# Mutating a nanobody against a putative Se/S carrier protein-like domain

The starting design is a 122-residue nanobody (VHH) that sits against a largely helical surface of its target, a putative Se/S carrier protein-like domain-containing protein from Bacillota. The target sequence may represent just one domain of that protein.

Target sequence: MELYIITFKHGSYAVAAYNKLQGYGVRNIRASQTPFSIKGECDMCIKAYGQDTLDIVLDECKGRYPVSNVYQEVNENSRTYYRLLS

Starting nanobody: QVQLQESGGGLVQAGGSLRLSCAASGTISGIKTSGWYRQAPGKERELVAGILRSGTAFYADSVKGRFTISRDNAKNTVYLQMNSLKPEDTAVYYCAVSSRYSIFRGSDVDYWGQGTQVTVSS

Structure prediction before any mutation:
């Protein structure tokens, strides 16, 4: 199951969006510290597990919680890095 | 345009089960999310469960573990299996569909069914 990182214009949006989505019953999400290797992002993000969950999160956030960027976690050759998707 | 036909409602005793069906027809290619809302007398319409075309589902806390939403993509039909029914589940149940991935609030819903009554007696 793919892991996506959704970053926001401000960390408070990540927390607010997470709490709203949890209240609606969306379960494959976590509010988390943005990985330190991702430069230029606010300190809080949403982790979404799987494409369906990512789509739900982005749709809820559109027009409500200003998203900055979306990354995919990539695990290759015993390394973890984050690929910018948008 | 999209037409939704609900069925399966009725009267059942507490602890019992019912299965609701919602068949969709018309211009359904743009529908991403289907689900069920309910409205009890004197209350606002509330989300019960939703499901994506892929089968990914989400549930209101009040029904989680008791209700199961599913879909048959070949028949364009969404089902709600309601187990361990309680009197507080008494409501008109509405099928709802959206071109968005979410149906978390009524304003997200593009088309509503006519509703089917579910009455749970104690």
């Amino acid at each position: 199951m793919e892991l996506y990182i959704i970053t926001f214009k401000h960390g408070s949006y990540a927390v607010a969006a997470y709490n709203k989505l949890q209240g609606y019953g969306v379960r494959n999400i976590r509010a988390s510290q943005t990985p330190f290797s991702i430069k230029g992002e606010c300190d809080m993000c949403i982790k979404a597990y799987g494409q369906d969950t990512l789509d739900i999160v982005l749709d809820e956030c559109k027009g409500r919680y200003p998203v900055s960027n979306v990354y995919q976690e990539v695990n290759e050759n015993s390394r973890t890095y984050y690929r910018l998707l948008s | 345009q999209v037409q939704l036909q609900e069925s399966g409602g009725g009267l059942v005793q507490a602890g019992g089960s019912l299965r609701l069906s919602c068949a969709a027809s018309g211009t359904i290619s743009g529908i991403k999310t289907s689900g069920w809302y309910r409205q009890a007398p004197g209350k606002e319409r509330e989300l019960v469960a939703g499901i994506l075309r892929s089968g990914t589902a989400f549930y209101a806390d009040s029904v989680k573990g008791r209700f199961t939403i599913s879909r048959d993509n070949a028949k364009n039909t969404v089902y709600l299996q309601m187990n361990s029914l309680k009197p507080e589940d008494t409501a008109v149940y509405y099928c709802a569909v959206s071109s968005r991935y979410s149906i978390f609030r009524g304003s997200d819903v593009d088309y509503w069914g006519q509703g089917t009554q579910v009455t749970v007696s104690s």

Residues are numbered sequentially along each chain, without an antibody numbering scheme. The structures and all effects on binding come from prediction, so they are plausible estimates rather than measurements.

In the binder's CDR3, F104 lies against target L21, Y24, V26, I56 and E60, and Y101 against target D55, I56 and D59. Binder R100 and S102 hydrogen-bond to target D59, with R100 also forming a salt bridge. Binder R105 pairs with target E60, and binder D108 with target R64.

From CDR2, L52 and F58 rest on target I56, while S54 and T56 hydrogen-bond to target D52. In the framework, D61 forms a salt bridge with target R27, which also has binder K64 nearby. Each variant is compared with the parent sequence, meaning the best design up to that point.

## 1. F104Q

F104Q ranks far lower than the parent sequence. The phenylalanine ring covers a mostly hydrophobic patch made of target L21, Y24, V26, I56 and part of E60. With glutamine, the model finds no reliable pose for the nanobody. A flexible polar amide is probably a poor substitute for a flat, nonpolar ring here.

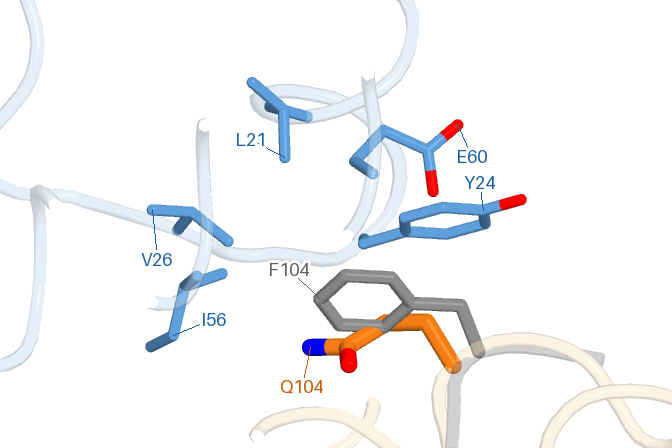
F104Q is shown with target L21, Y24, V26, I56 and E60, the old side chain in gray, the new one in orange and the target's residues in blue. Here and below, any dashes link polar atoms that lie close in one sampled model; the text follows the consensus of the predictions, so the two can differ.

## 2. R105P

R105P is a much poorer predicted binder. The arginine hydrogen-bonds to target Y24, forms a salt bridge with E60 and lies against R64 despite their shared charge. Proline can make neither polar interaction and may also distort CDR3. The variant's placement on the target is uncertain.

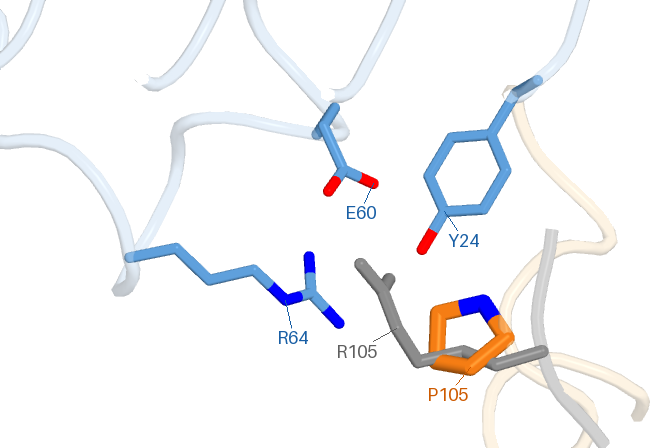
R105P is laid onto the parent's pose, with target Y24, E60 and R64.

## 3. R100K

With R100K, the ranking is essentially unchanged. The arginine makes a salt bridge to target D59 and a hydrogen bond to its backbone, whereas lysine only grazes that residue. Binder S102 also loses a hydrogen bond to D59, and binder D108 its salt bridge to target R64. Since these losses cost so little, the arginine's polar contacts may be worth less than they appear. The parent keeps R100.

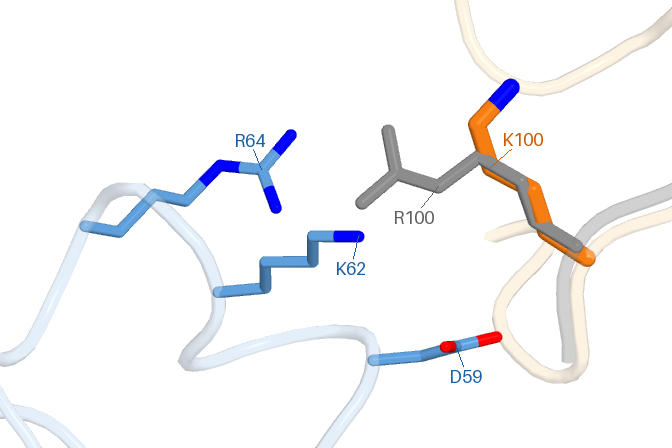
R100K is shown with target D59, K62 and R64.

## 4. S102Y

S102Y drops far below the parent. Serine hydrogen-bonds to target D59 through both its backbone and its side chain, while the tyrosine variant has no dependable docking position. The likely explanation is size, as a large ring may not fit where the loop runs so close to the target helix.

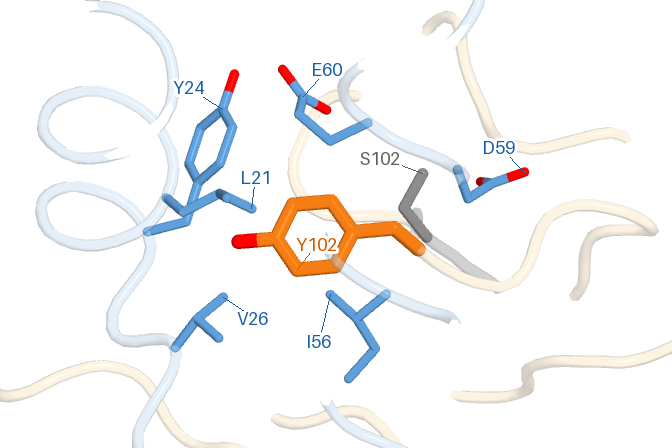
S102Y is shown with target L21, Y24, V26, I56, D59 and E60.

## 5. L52I

L52I ranks level with the parent. Both side chains at this CDR2 position rest against target D52 and I56. The contact seems to accept either branching pattern in a nonpolar residue of this size, and the leucine stays.

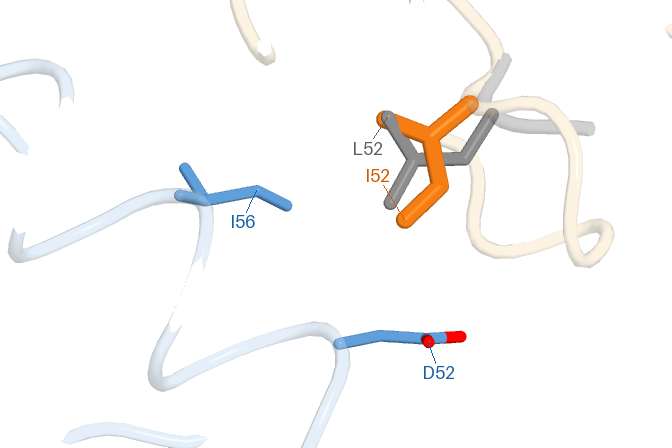
L52I is shown with target D52 and I56.

## 6. F104M

F104M is a poorer predicted binder. Methionine still reaches target L21, Y24 and V26, but gives up the ring's contacts with I56 and E60. Binder Y101 also slips off target I56. Hydrophobicity alone is apparently insufficient, since the narrower side chain covers only one side of the patch.

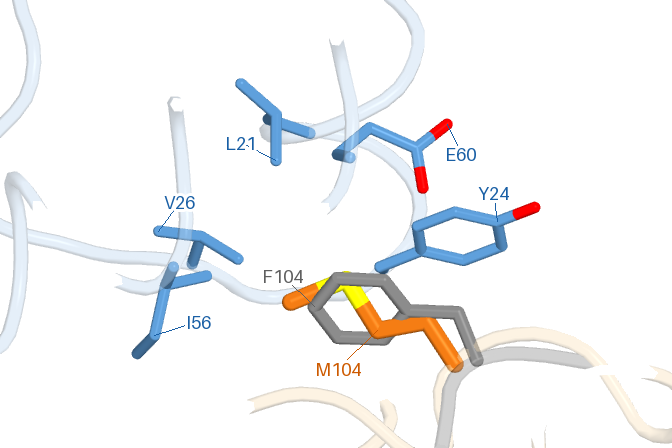
F104M is shown with target L21, Y24, V26, I56 and E60.

## 7. R105E

The charge reversal R105E ranks lower. Glutamate replaces the partner of target E60 with a like charge and removes the arginine's hydrogen bond to target Y24. No trustworthy pose emerges, so repulsion from E60 is a reasonable inference but cannot be read from the structure.

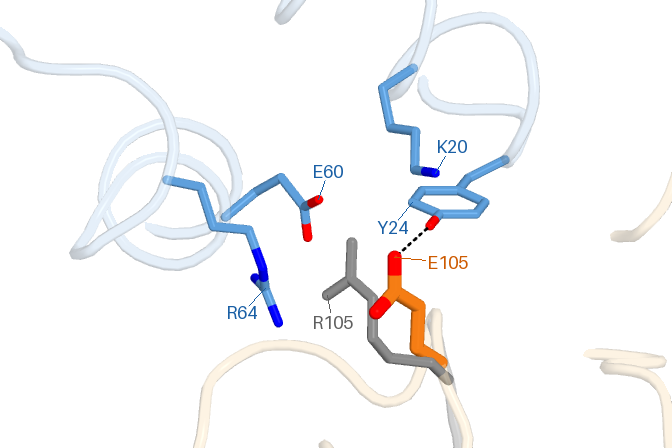
R105E is shown with target K20, Y24, E60 and R64.

## 8. F104V

F104V also makes a poorer predicted binder, and the model cannot place it with confidence. Valine is nonpolar but short and branched close to the backbone. It presumably cannot span the surface from target L21 and Y24 across to I56 and E60 as phenylalanine does.

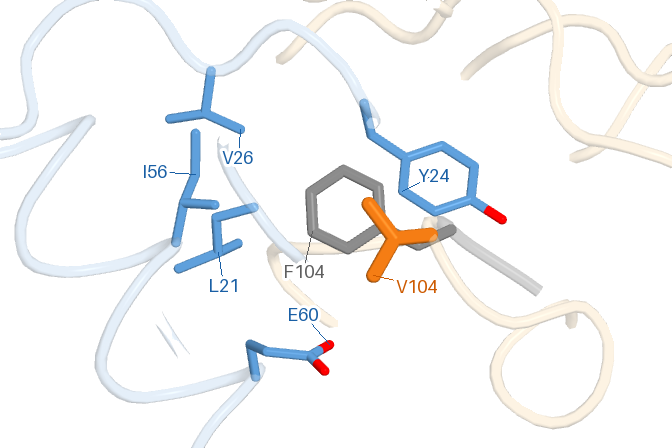
F104V is shown with target L21, Y24, V26, I56 and E60.

## 9. R105V

For R105V, the ranking falls sharply. Valine has neither the reach nor the polar groups to engage target Y24 and E60, and the pose is again unreliable. Proline, glutamate and valine all lack arginine's long, positively charged side chain, which suggests a shared cause. The contacts do not explain why glutamate costs less than the other two.

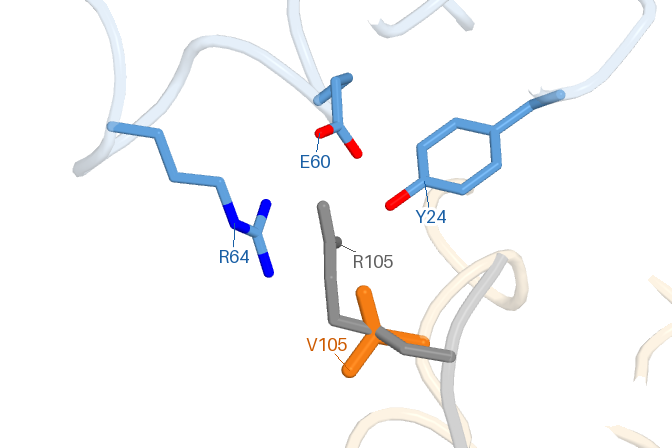
R105V is laid onto the parent's pose, with target Y24, E60 and R64.

## 10. Y59F

Y59F makes no appreciable difference to predicted binding. This binder CDR2 residue only brushes target Y24 and G25, with or without its hydroxyl. It appears too peripheral for the change to matter, and the parent retains tyrosine.

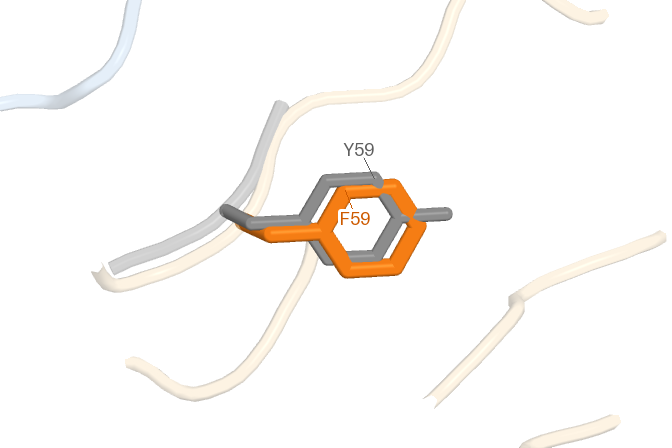
Y59F is shown with no target residue close enough to be drawn.

## 11. G106S

G106S ranks about the same as the parent. Neither glycine nor serine makes a consistent contact with the target from this part of CDR3. The loop seems to tolerate a small side chain next to R105 without gaining from it, so the mutation is not carried forward.

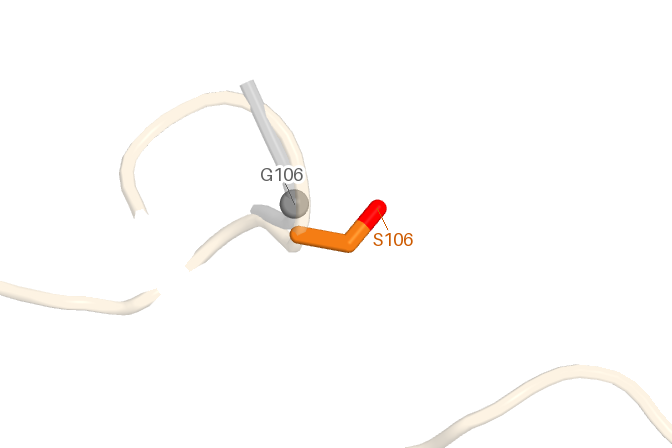
G106S is shown with no target residue close enough to be drawn.

## 12. Y101R

Y101R ranks below the parent. The tyrosine lies across target D55, I56 and D59. Arginine keeps touching both aspartates, adding a salt bridge to D55 and a hydrogen bond from its backbone to D59, but it loses I56. Even on this acidic helix, covering the hydrophobic isoleucine seems more valuable than an exposed ion pair, which must compete with water.

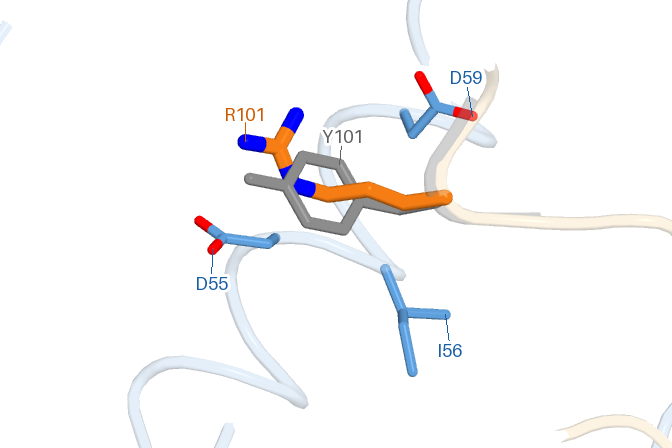
Y101R is shown with target D55, I56 and D59.

## 13. F58Y

F58Y is a better predicted binder and becomes the parent sequence. The phenylalanine in CDR2 rests on target I56, while the tyrosine lies against G25 in a target loop. Elsewhere, binder R105 no longer presses against target R64, and binder D108 loses its salt bridge to that residue. The hydroxyl may suit the more polar rim of the patch, but no hydrogen bond appears for it, and the contacts do not clearly account for the gain.

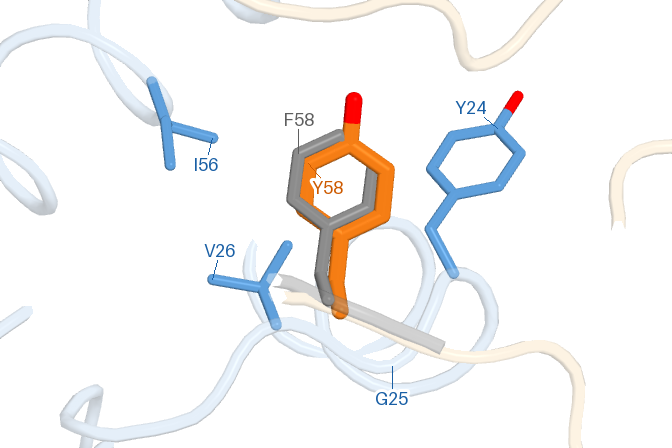
F58Y is shown with target Y24, G25, V26 and I56.

## 14. S102T

Added to F58Y, S102T ranks higher and is carried forward. In the current parent, the serine makes only a glancing contact with target D59. Threonine hydrogen-bonds to D59 through backbone and side chain and fits against both D59 and I56. The salt bridge from binder D108 to target R64 also returns. An extra methyl group plausibly fills a small gap and steadies the loop, in a space that tyrosine would overfill.

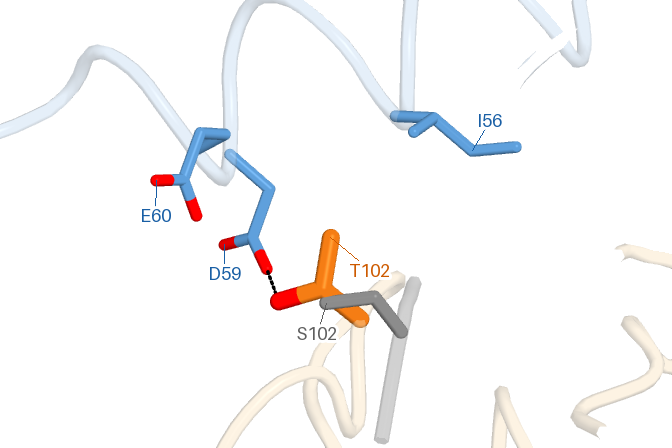
S102T is shown with target I56, D59 and E60.

## 15. F104Y

F104Y is a far poorer predicted binder than its parent. Tyrosine stays on target Y24, V26 and I56 but loses L21 and E60. Binder Y58, which touches target I56 in the current parent, loses that contact, and binder T102 no longer fits snugly against target D59. Binder R105 moves back against target R64. The hydroxyl probably finds neither room nor a polar partner, shifting the ring and its neighbours.

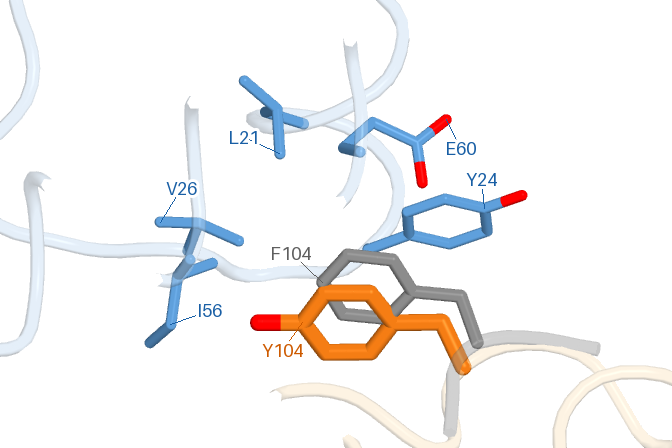
F104Y is shown with target L21, Y24, V26, I56 and E60.

## 16. T56I

With T56I, the design ranks lower. The binder's threonine both touches and hydrogen-bonds to target D52, and isoleucine preserves only the touch. Binder Y58 picks up contact with target G25, but the likely deciding change is that a carboxylate loses its hydroxyl partner and faces hydrocarbon instead.

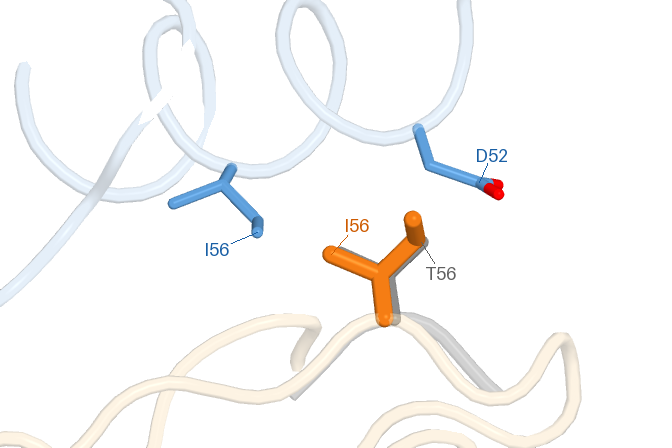
T56I is shown with target D52 and I56.

## 17. R100L

R100L is a far better predicted binder and joins F58Y and S102T in the parent sequence. Leucine still lies against target D59, without the arginine's salt bridge or its hydrogen bond to the target backbone. Binder T102 loses its hydrogen bonds to D59 and gains contact with target E60.

The mutation also removes a positive charge close to target R64. Relief of that repulsion could explain why leucine helps while lysine, tested in the starting design, does not. A less flexible nonpolar side chain may also be cheaper to fix in place and shield from water.

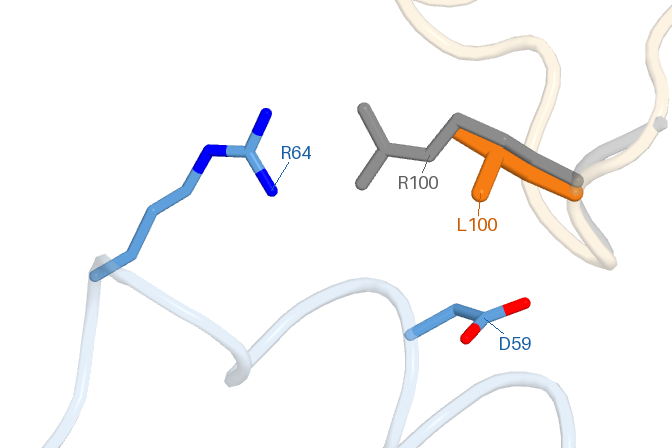
R100L is shown with target D59 and R64.

## 18. D108L

D108L ranks far lower and is not kept. The aspartate forms a salt bridge with target R64, while leucine has no lasting contact with the target. Binder L100 also comes away from target D59, and binder T102 from target E60. Because earlier variants lose the same salt bridge without falling in rank, the aspartate may additionally help hold CDR3 in shape.

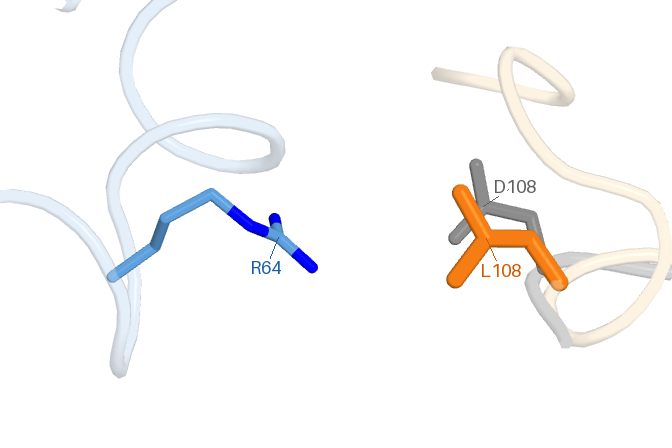
D108L is shown with target R64.

## The resulting design

The best design is F58Y+R100L+S102T. It is a far better predicted binder than the starting nanobody, and its interface is modelled with confidence.

Final nanobody: QVQLQESGGGLVQAGGSLRLSCAASGTISGIKTSGWYRQAPGKERELVAGILRSGTAYYADSVKGRFTISRDNAKNTVYLQMNSLKPEDTAVYYCAVSSLYTIFRGSDVDYWGQGTQVTVSS

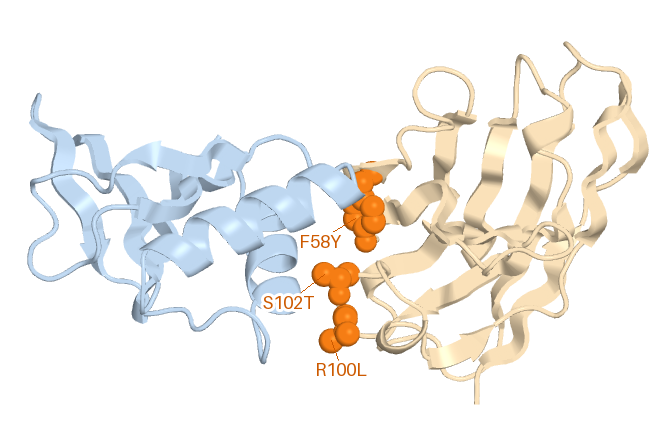
The whole final complex is shown with the target in pale blue, the binder in pale orange and the side chains that differ from the start as orange spheres.

## What this target wants from a binder

The predictions favor hydrophobic coverage of target L21, Y24, V26 and I56. Binder position 104 needs phenylalanine, as the smaller, more flexible and more polar replacements all rank lower, even tyrosine. Around it, binder Y101, T102, Y58 and L52 converge on target I56. Position 101 prefers its aromatic ring to arginine, and position 102 suits a compact threonine but not a bulky ring. Tyrosine is favored over phenylalanine at 58, while 52 accepts leucine or isoleucine.

Polar groups are favored at particular places around this core. Binder R105 reaches target Y24 and E60, binder D108 pairs with target R64, and the hydroxyls of binder S54 and T56 serve target D52. Nonpolar replacements at 105, 108 and 56 all weaken predicted binding, whereas conservative changes at binder positions 59 and 106 matter little.

The predictions do not favor answering every acidic target residue with a positive charge. At binder position 100, beside target D59 but also near R64, leucine ranks well above arginine. Avoid adding an ion pair that gives up contact with target I56 or places a positive charge at that spot.